User: The target is a thioredoxin domain-containing protein.

Target sequence: MPVAAHATSDVELLPEPQLGDDGLHVQDWFLQSFLDIGEDLAEAQANGKGLVVVFEQSGCPYCREMHRVNLRDAAIVEQIRATFDVLQLDLRGSRAVTDTDGEELPERELARKWGVVFTPTLIFIPRDADPAGEPANTTAAAVMPGYFKPFHFASMFDYVATGAWRDRHFQDFITARAEKLREEGAEVEIWD

Starting minibinder: MSEEKELMLEYLDFLEKNPKPYKIVIVDLSMFSKGSGKLIIVQAGKDAEKMRKFVKKVREELKK

Backbone model:
């Protein structure tokens, strides 16, 4: 019995992600960047969006899970695309990236500068962030080190995008979000 | 000690030394500890002491 056929009847799944030449999973809607984070953030903000920086690496099982599960869910991807540009960086990469303090570093050194050691790590920069000449990670609302299952993953995007992160505790936000989804007939998994 | 635990300890060292760059950090302990199924969340804002307390708590949980 193929499980994939069963899943198609319940949720809209996007195609299996492909690996690029660098060993990272490819999403055609991820930001095409000249690797100037200040310009990327300004572009996102001009469209009313925040910026998520995701660090990944080749051979990363949790990165594969994020792409194969979370980012195959059409509803999650639609939500993300409506509210953020997503910049994918390689934890071990060598491409030069310009931070919002003007420092240009290879990807792996930017990761070290921002304290990124896990992959995937998502760093959520809200749409009204102003780096003011400081490193971009200092403007982040939140960081998710490691893989999170679809509900918490999608919830963090919504939490930052709506501005709720400024005045509501995340646990209260996701409890309310889960109840609303259940009222709409969705099955919601929250941990423990 | 697993590689994931070592990486988390390294991340916690970063947060301890740099407690202000991230206002909200979420950690899924189920990835590090047998029998643990908890998310631990800090919402420190700009409060470095809240972040340091979070770091201490996660370190304690990793020892279990």

Advisor: All structures and binding outcomes here are computed predictions that would need confirming by experiment.

User: The first step mutates the binder with K23P/Q43N. Gain, loss or no change?

Advisor: A predicted gain, and both mutations carry forward. In the binder's loop, P23 trades lysine's hydrogen bond to the target's T138 backbone for packing on target A140 and A141. On the second strand, N43 keeps the bond to target Y159 but loses those to H169 and the F170 backbone. Neither mutation can be credited alone.

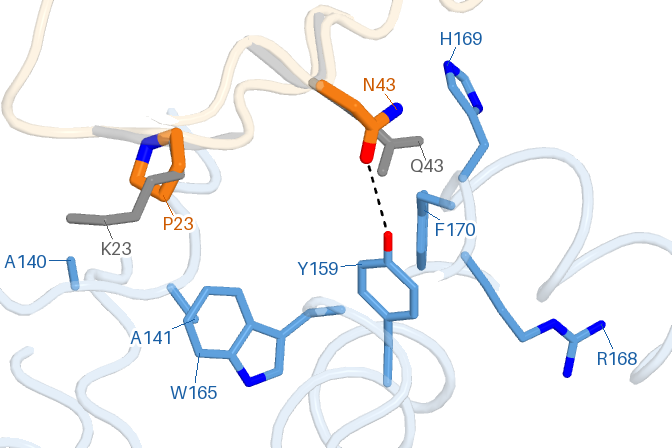
K23P/Q43N near target A140, A141, Y159 and H169, with old side chains gray, new ones orange and target residues blue. The close-ups each come from a single predicted structure, whose polar contacts are dashed; only those that persist from model to model count as bonds in the text.

User: Would P23R/I26F/K50S outcompete the best design so far?

Advisor: No, it is predicted to lose heavily. R23 only grazes the target's alanines, although F26, on the first strand, adds contacts with target V143, H152 and M156. Binder position 50 makes no lasting contact either way.

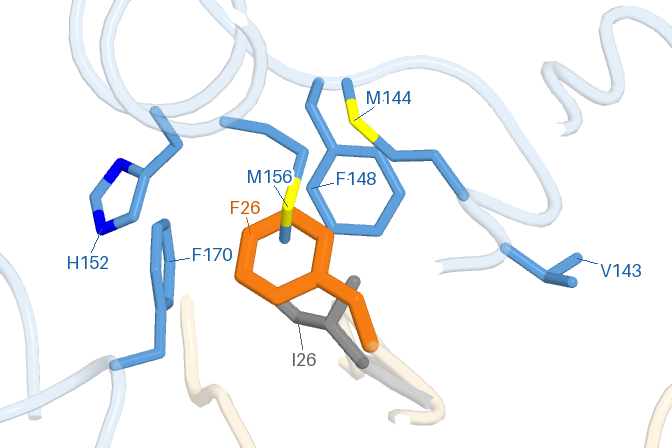
I26F among target M144, F148, H152 and F170.

User: Is the N43L variant a stronger binder?

Advisor: No, its predicted binding is far weaker. Leucine loses the hydrogen bond to target Y159 and the packing on H169, suggesting that this site needs a polar partner.

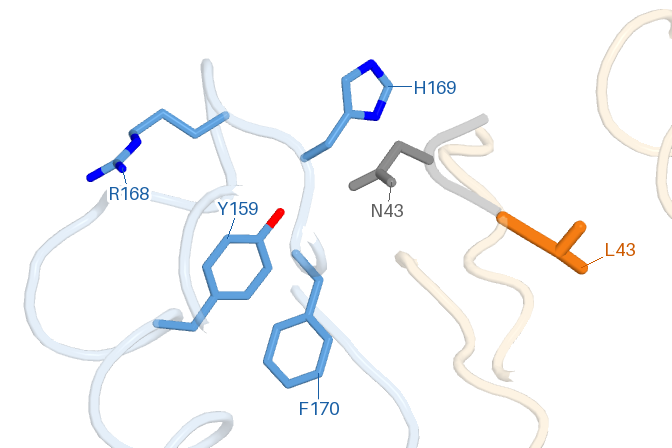
N43L near target Y159 and H169.

User: Gain, loss or no change from I26F/V27W?

Advisor: A large predicted loss. Beforehand, binder I26 nestles against target M144, F148 and F170, while binder V27 hardly reaches the target. The variant has no reliable bound structure, so crowding by the two rings is only a guess.

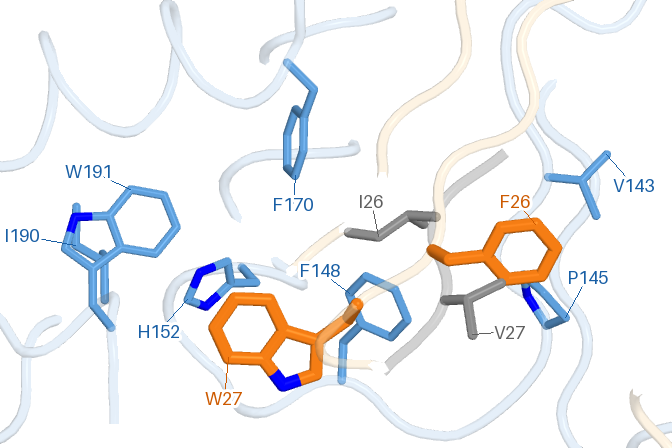
I26F/V27W with target F148, H152, F170 and W191.

User: Would N43T beat the best design so far?

Advisor: No, it is expected to fall far behind. Threonine still touches target H169 but misses the bond to Y159. Polarity alone seems insufficient, perhaps because threonine's hydroxyl lacks the reach of an amide.

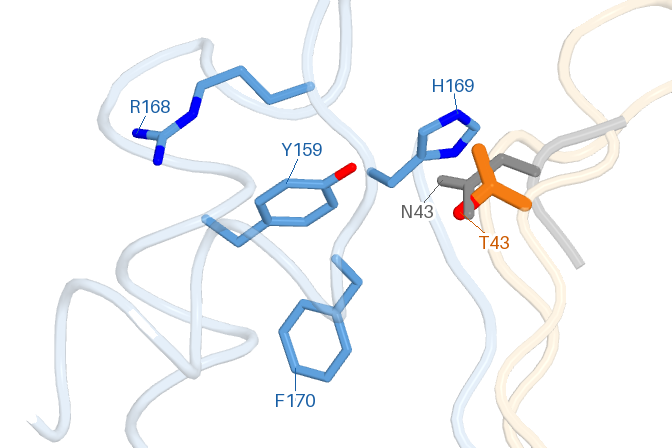
N43T beside target Y159 and H169.

User: Does P23W bind more strongly?

Advisor: No, modelled binding is weaker. Tryptophan keeps target A141 and reaches W165 but leaves A140. Proline's compact, rigid ring may fit the alanine pair better.

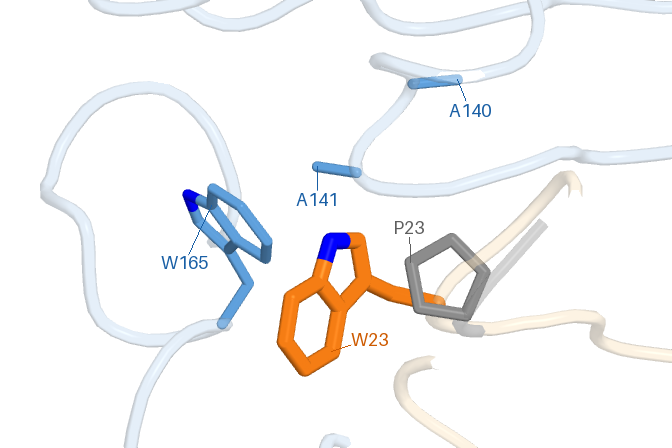
P23W with target A140, A141 and W165.

User: Is I26Y/N43L a gain, a loss or neither?

Advisor: A large computed loss. No dependable structure shows what becomes of binder I26's hydrophobic packing or N43's hydrogen bond. N43L is already very damaging alone, so the tyrosine's share is unknown.

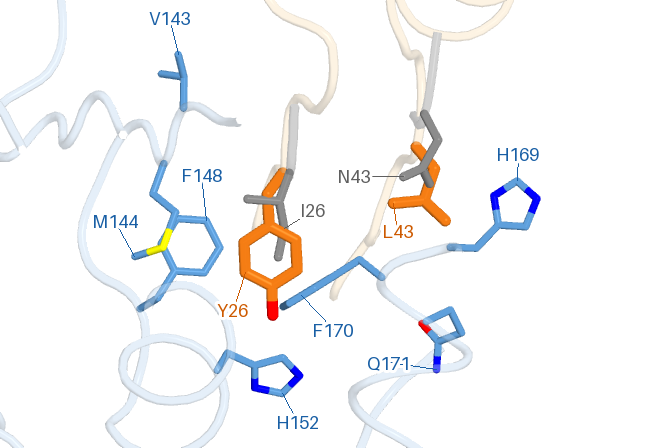
I26Y/N43L near target M144, F148, H169 and F170.

User: Would P21A/I26A outcompete the best design so far?

Advisor: No, it is predicted to lose. Binder position 21 stays at the fringe. A26 gains a backbone bond to target V143 and keeps F148 but loses M144 and F170, plausibly underfilling that hydrophobic patch.

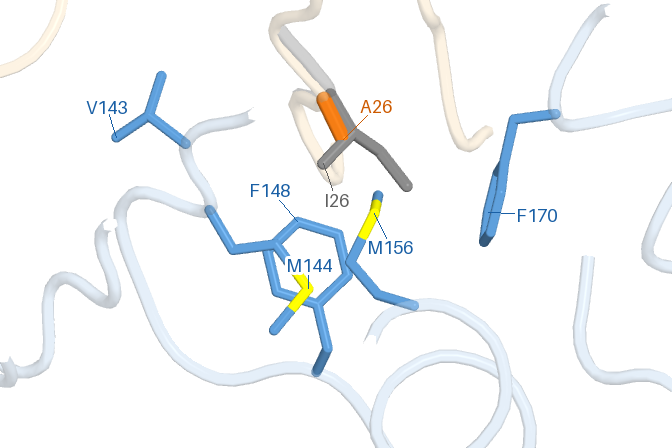
I26A with target V143, M144, F148 and F170.

User: Is L7Q/Y11W/P23R a stronger binder?

Advisor: No, it is predicted to be weaker. On the binder's first helix, Q7 loses target V117, and W11 exchanges target V117 and F118 for G115 and V143. Binder R23 swaps alanine packing for contact with target W165 and a bond to the A140 backbone. Any of these could contribute.

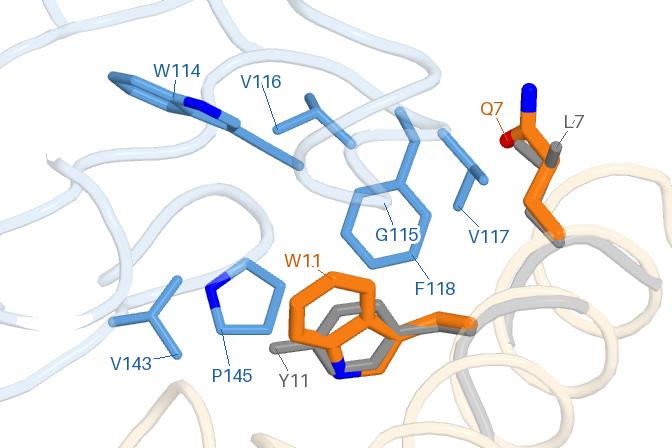
L7Q/Y11W near target G115, V117, F118 and P145.

User: Gain, loss or no change from P23R/I41F?

Advisor: A predicted loss. On the binder's second strand, F41 retains target F170 and Q171 and adds H169. R23 again gives up packing on the target's alanines for W165, a possible but unisolated cause.

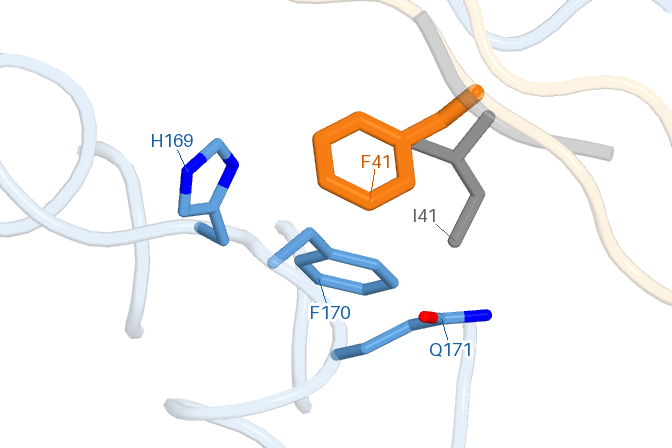
I41F beside target H169, F170 and Q171.

User: Would P21I win against the best design so far?

Advisor: Yes, it is expected to, and it carries forward. Proline only skims target N137, T138 and A140, whereas isoleucine rests against N137. Its branched side chain may give the loop a snugger fit, though binder K46 loses a bond to the target's T138 backbone.

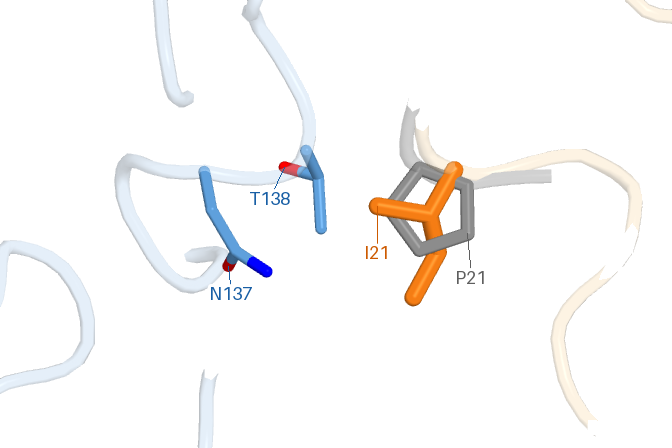
P21I next to target N137 and T138.

User: Does I24V/V27I/L39I make a stronger binder?

Advisor: Yes, predicted binding is stronger, and all three strand mutations stay. V24 keeps target A142, Y159 and the backbone bond to V143, while losing W165. Binder I27, like valine, only brushes target F148. I39 adds target W191 to F148 and H152. These small changes may refine the hydrophobic fit, but their effects cannot be separated.

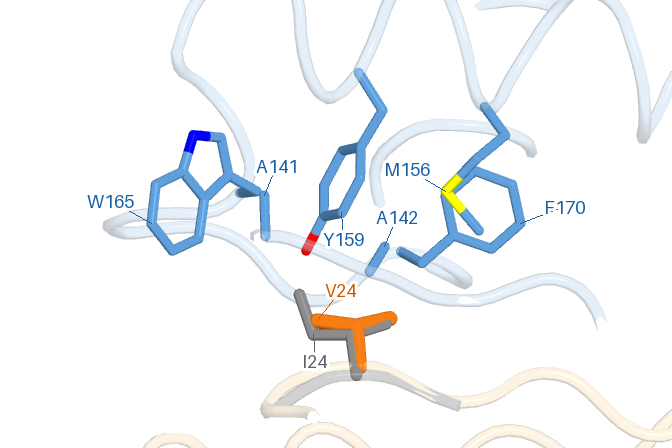
I24V among target A142, Y159 and W165.

User: Does I26V bring a gain, a loss or no change?

Advisor: Essentially no predicted change, so I26 stays. Valine loses target H152 but holds M144, F148 and F170, which apparently suffices.

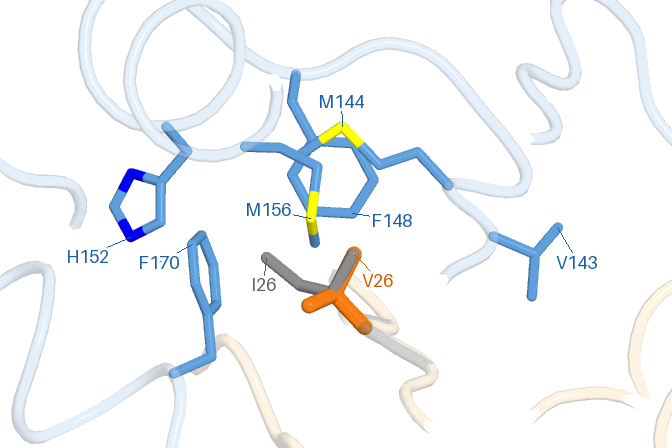
I26V with target M144, F148, H152 and F170.

User: Would L7W/Y22H outcompete the best design so far?

Advisor: No, it is predicted to lose. W7 covers target V117 and F118 as leucine does. In the binder's loop, H22 keeps only target V143, losing tyrosine's bonds to N137 and the W114 backbone and its packing on N137 and A140. Histidine's shorter reach is the likelier cause, though it is not tested alone.

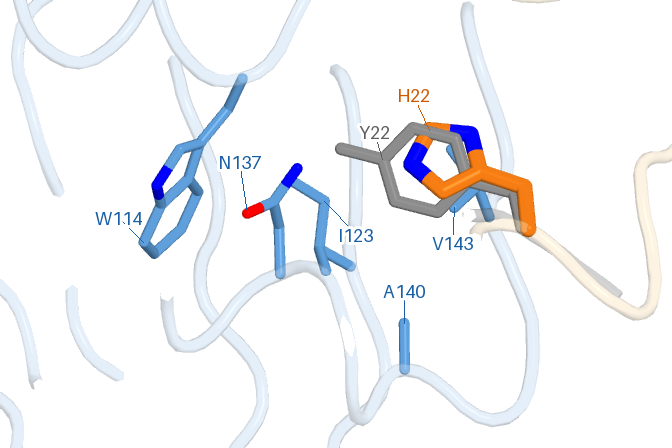
Y22H near target W114, N137, A140 and V143.

User: Is M8L/Y11F a stronger binder?

Advisor: No, it is modelled to bind about as well and is not kept. L8 draws back from target F118, and binder F11 keeps target P145 but loses V117 and F118. New contacts elsewhere may compensate.

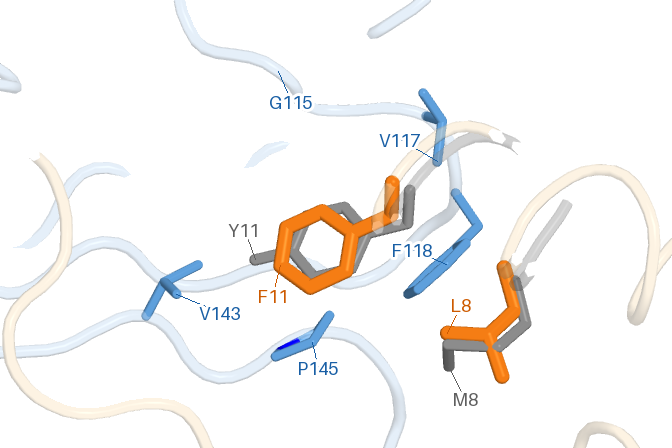
M8L/Y11F beside target V117, F118 and P145.

User: Gain, loss or no change from L7F/I21Y/P23I?

Advisor: A large predicted loss. F7 keeps target V117 and F118, Y21 adds target T138 to N137, and I23 leaves the target's alanines for W165. Binder V24 also loses target Y159. Removing proline may unsettle the loop, but the contacts do not clearly explain so steep a drop.

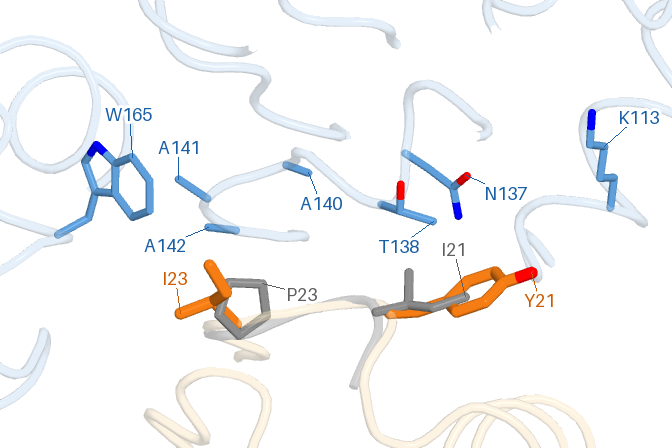
I21Y/P23I near target N137, T138, A140 and W165.

User: Would E4L/F14W/G37E beat the best design so far?

Advisor: Plausibly not; the predictions put them level, so the mutations are dropped. Binder position 4 remains marginal, and W14 lies on target W114 and G115 as phenylalanine does. E37, in a binder loop, goes from glycine's faint contact with target D192 to packing on W191, with no evident net benefit.

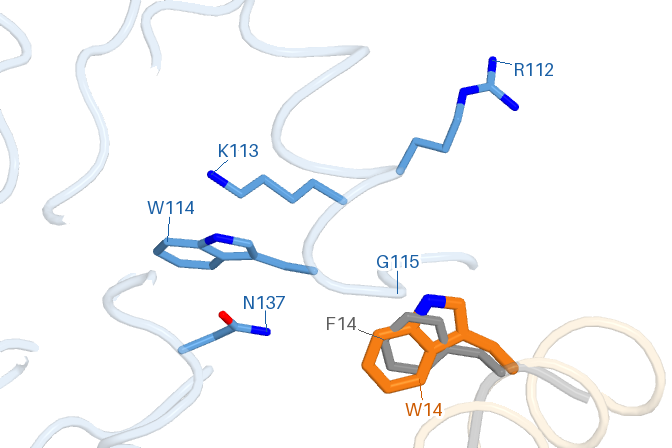
F14W beside target W114 and G115.

User: Which design is best overall?

Advisor: The one carrying P21I/K23P/I24V/V27I/L39I/Q43N, which is predicted to bind far better than the start, with a confidently modelled interface.

Final sequence: MSEEKELMLEYLDFLEKNPKIYPVVIIDLSMFSKGSGKIIIVNAGKDAEKMRKFVKKVREELKK

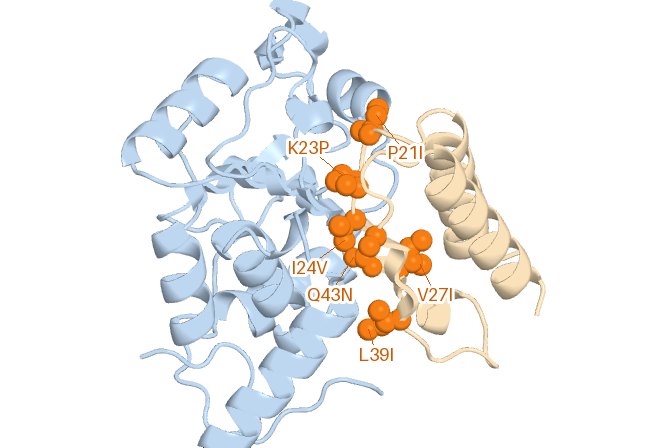
The final complex, with the target pale blue, the binder pale orange and side chains that differ from the start as orange spheres.

User: What does this target want from a binder?

Advisor: The predictions favor a strand that pairs with the target's V143 backbone through binder position 24, with medium-sized aliphatic side chains around it. Isoleucine or valine at 26 covers target M144, F148 and F170, while isoleucines at 39 and 41 extend the packing to target W191 and Q171.

In the binder's loop, they favor isoleucine at 21 against target N137, tyrosine at 22 bonding to target W114 and N137, and proline at 23 on target A140 and A141. Position 43 does best with an amide that can hydrogen-bond to target Y159 or, as in the final model, the F170 backbone. The first helix supplies hydrophobic residues at 7, 8, 11 and 14 around target W114 to F118, and seems to tolerate conservative swaps.

The predictions argue against leucine or threonine at 43 and tryptophan at 23. Arginine or isoleucine at 23, aromatics or alanine at 26, and histidine at 22 also look unfavorable, though that evidence comes only from combined mutations.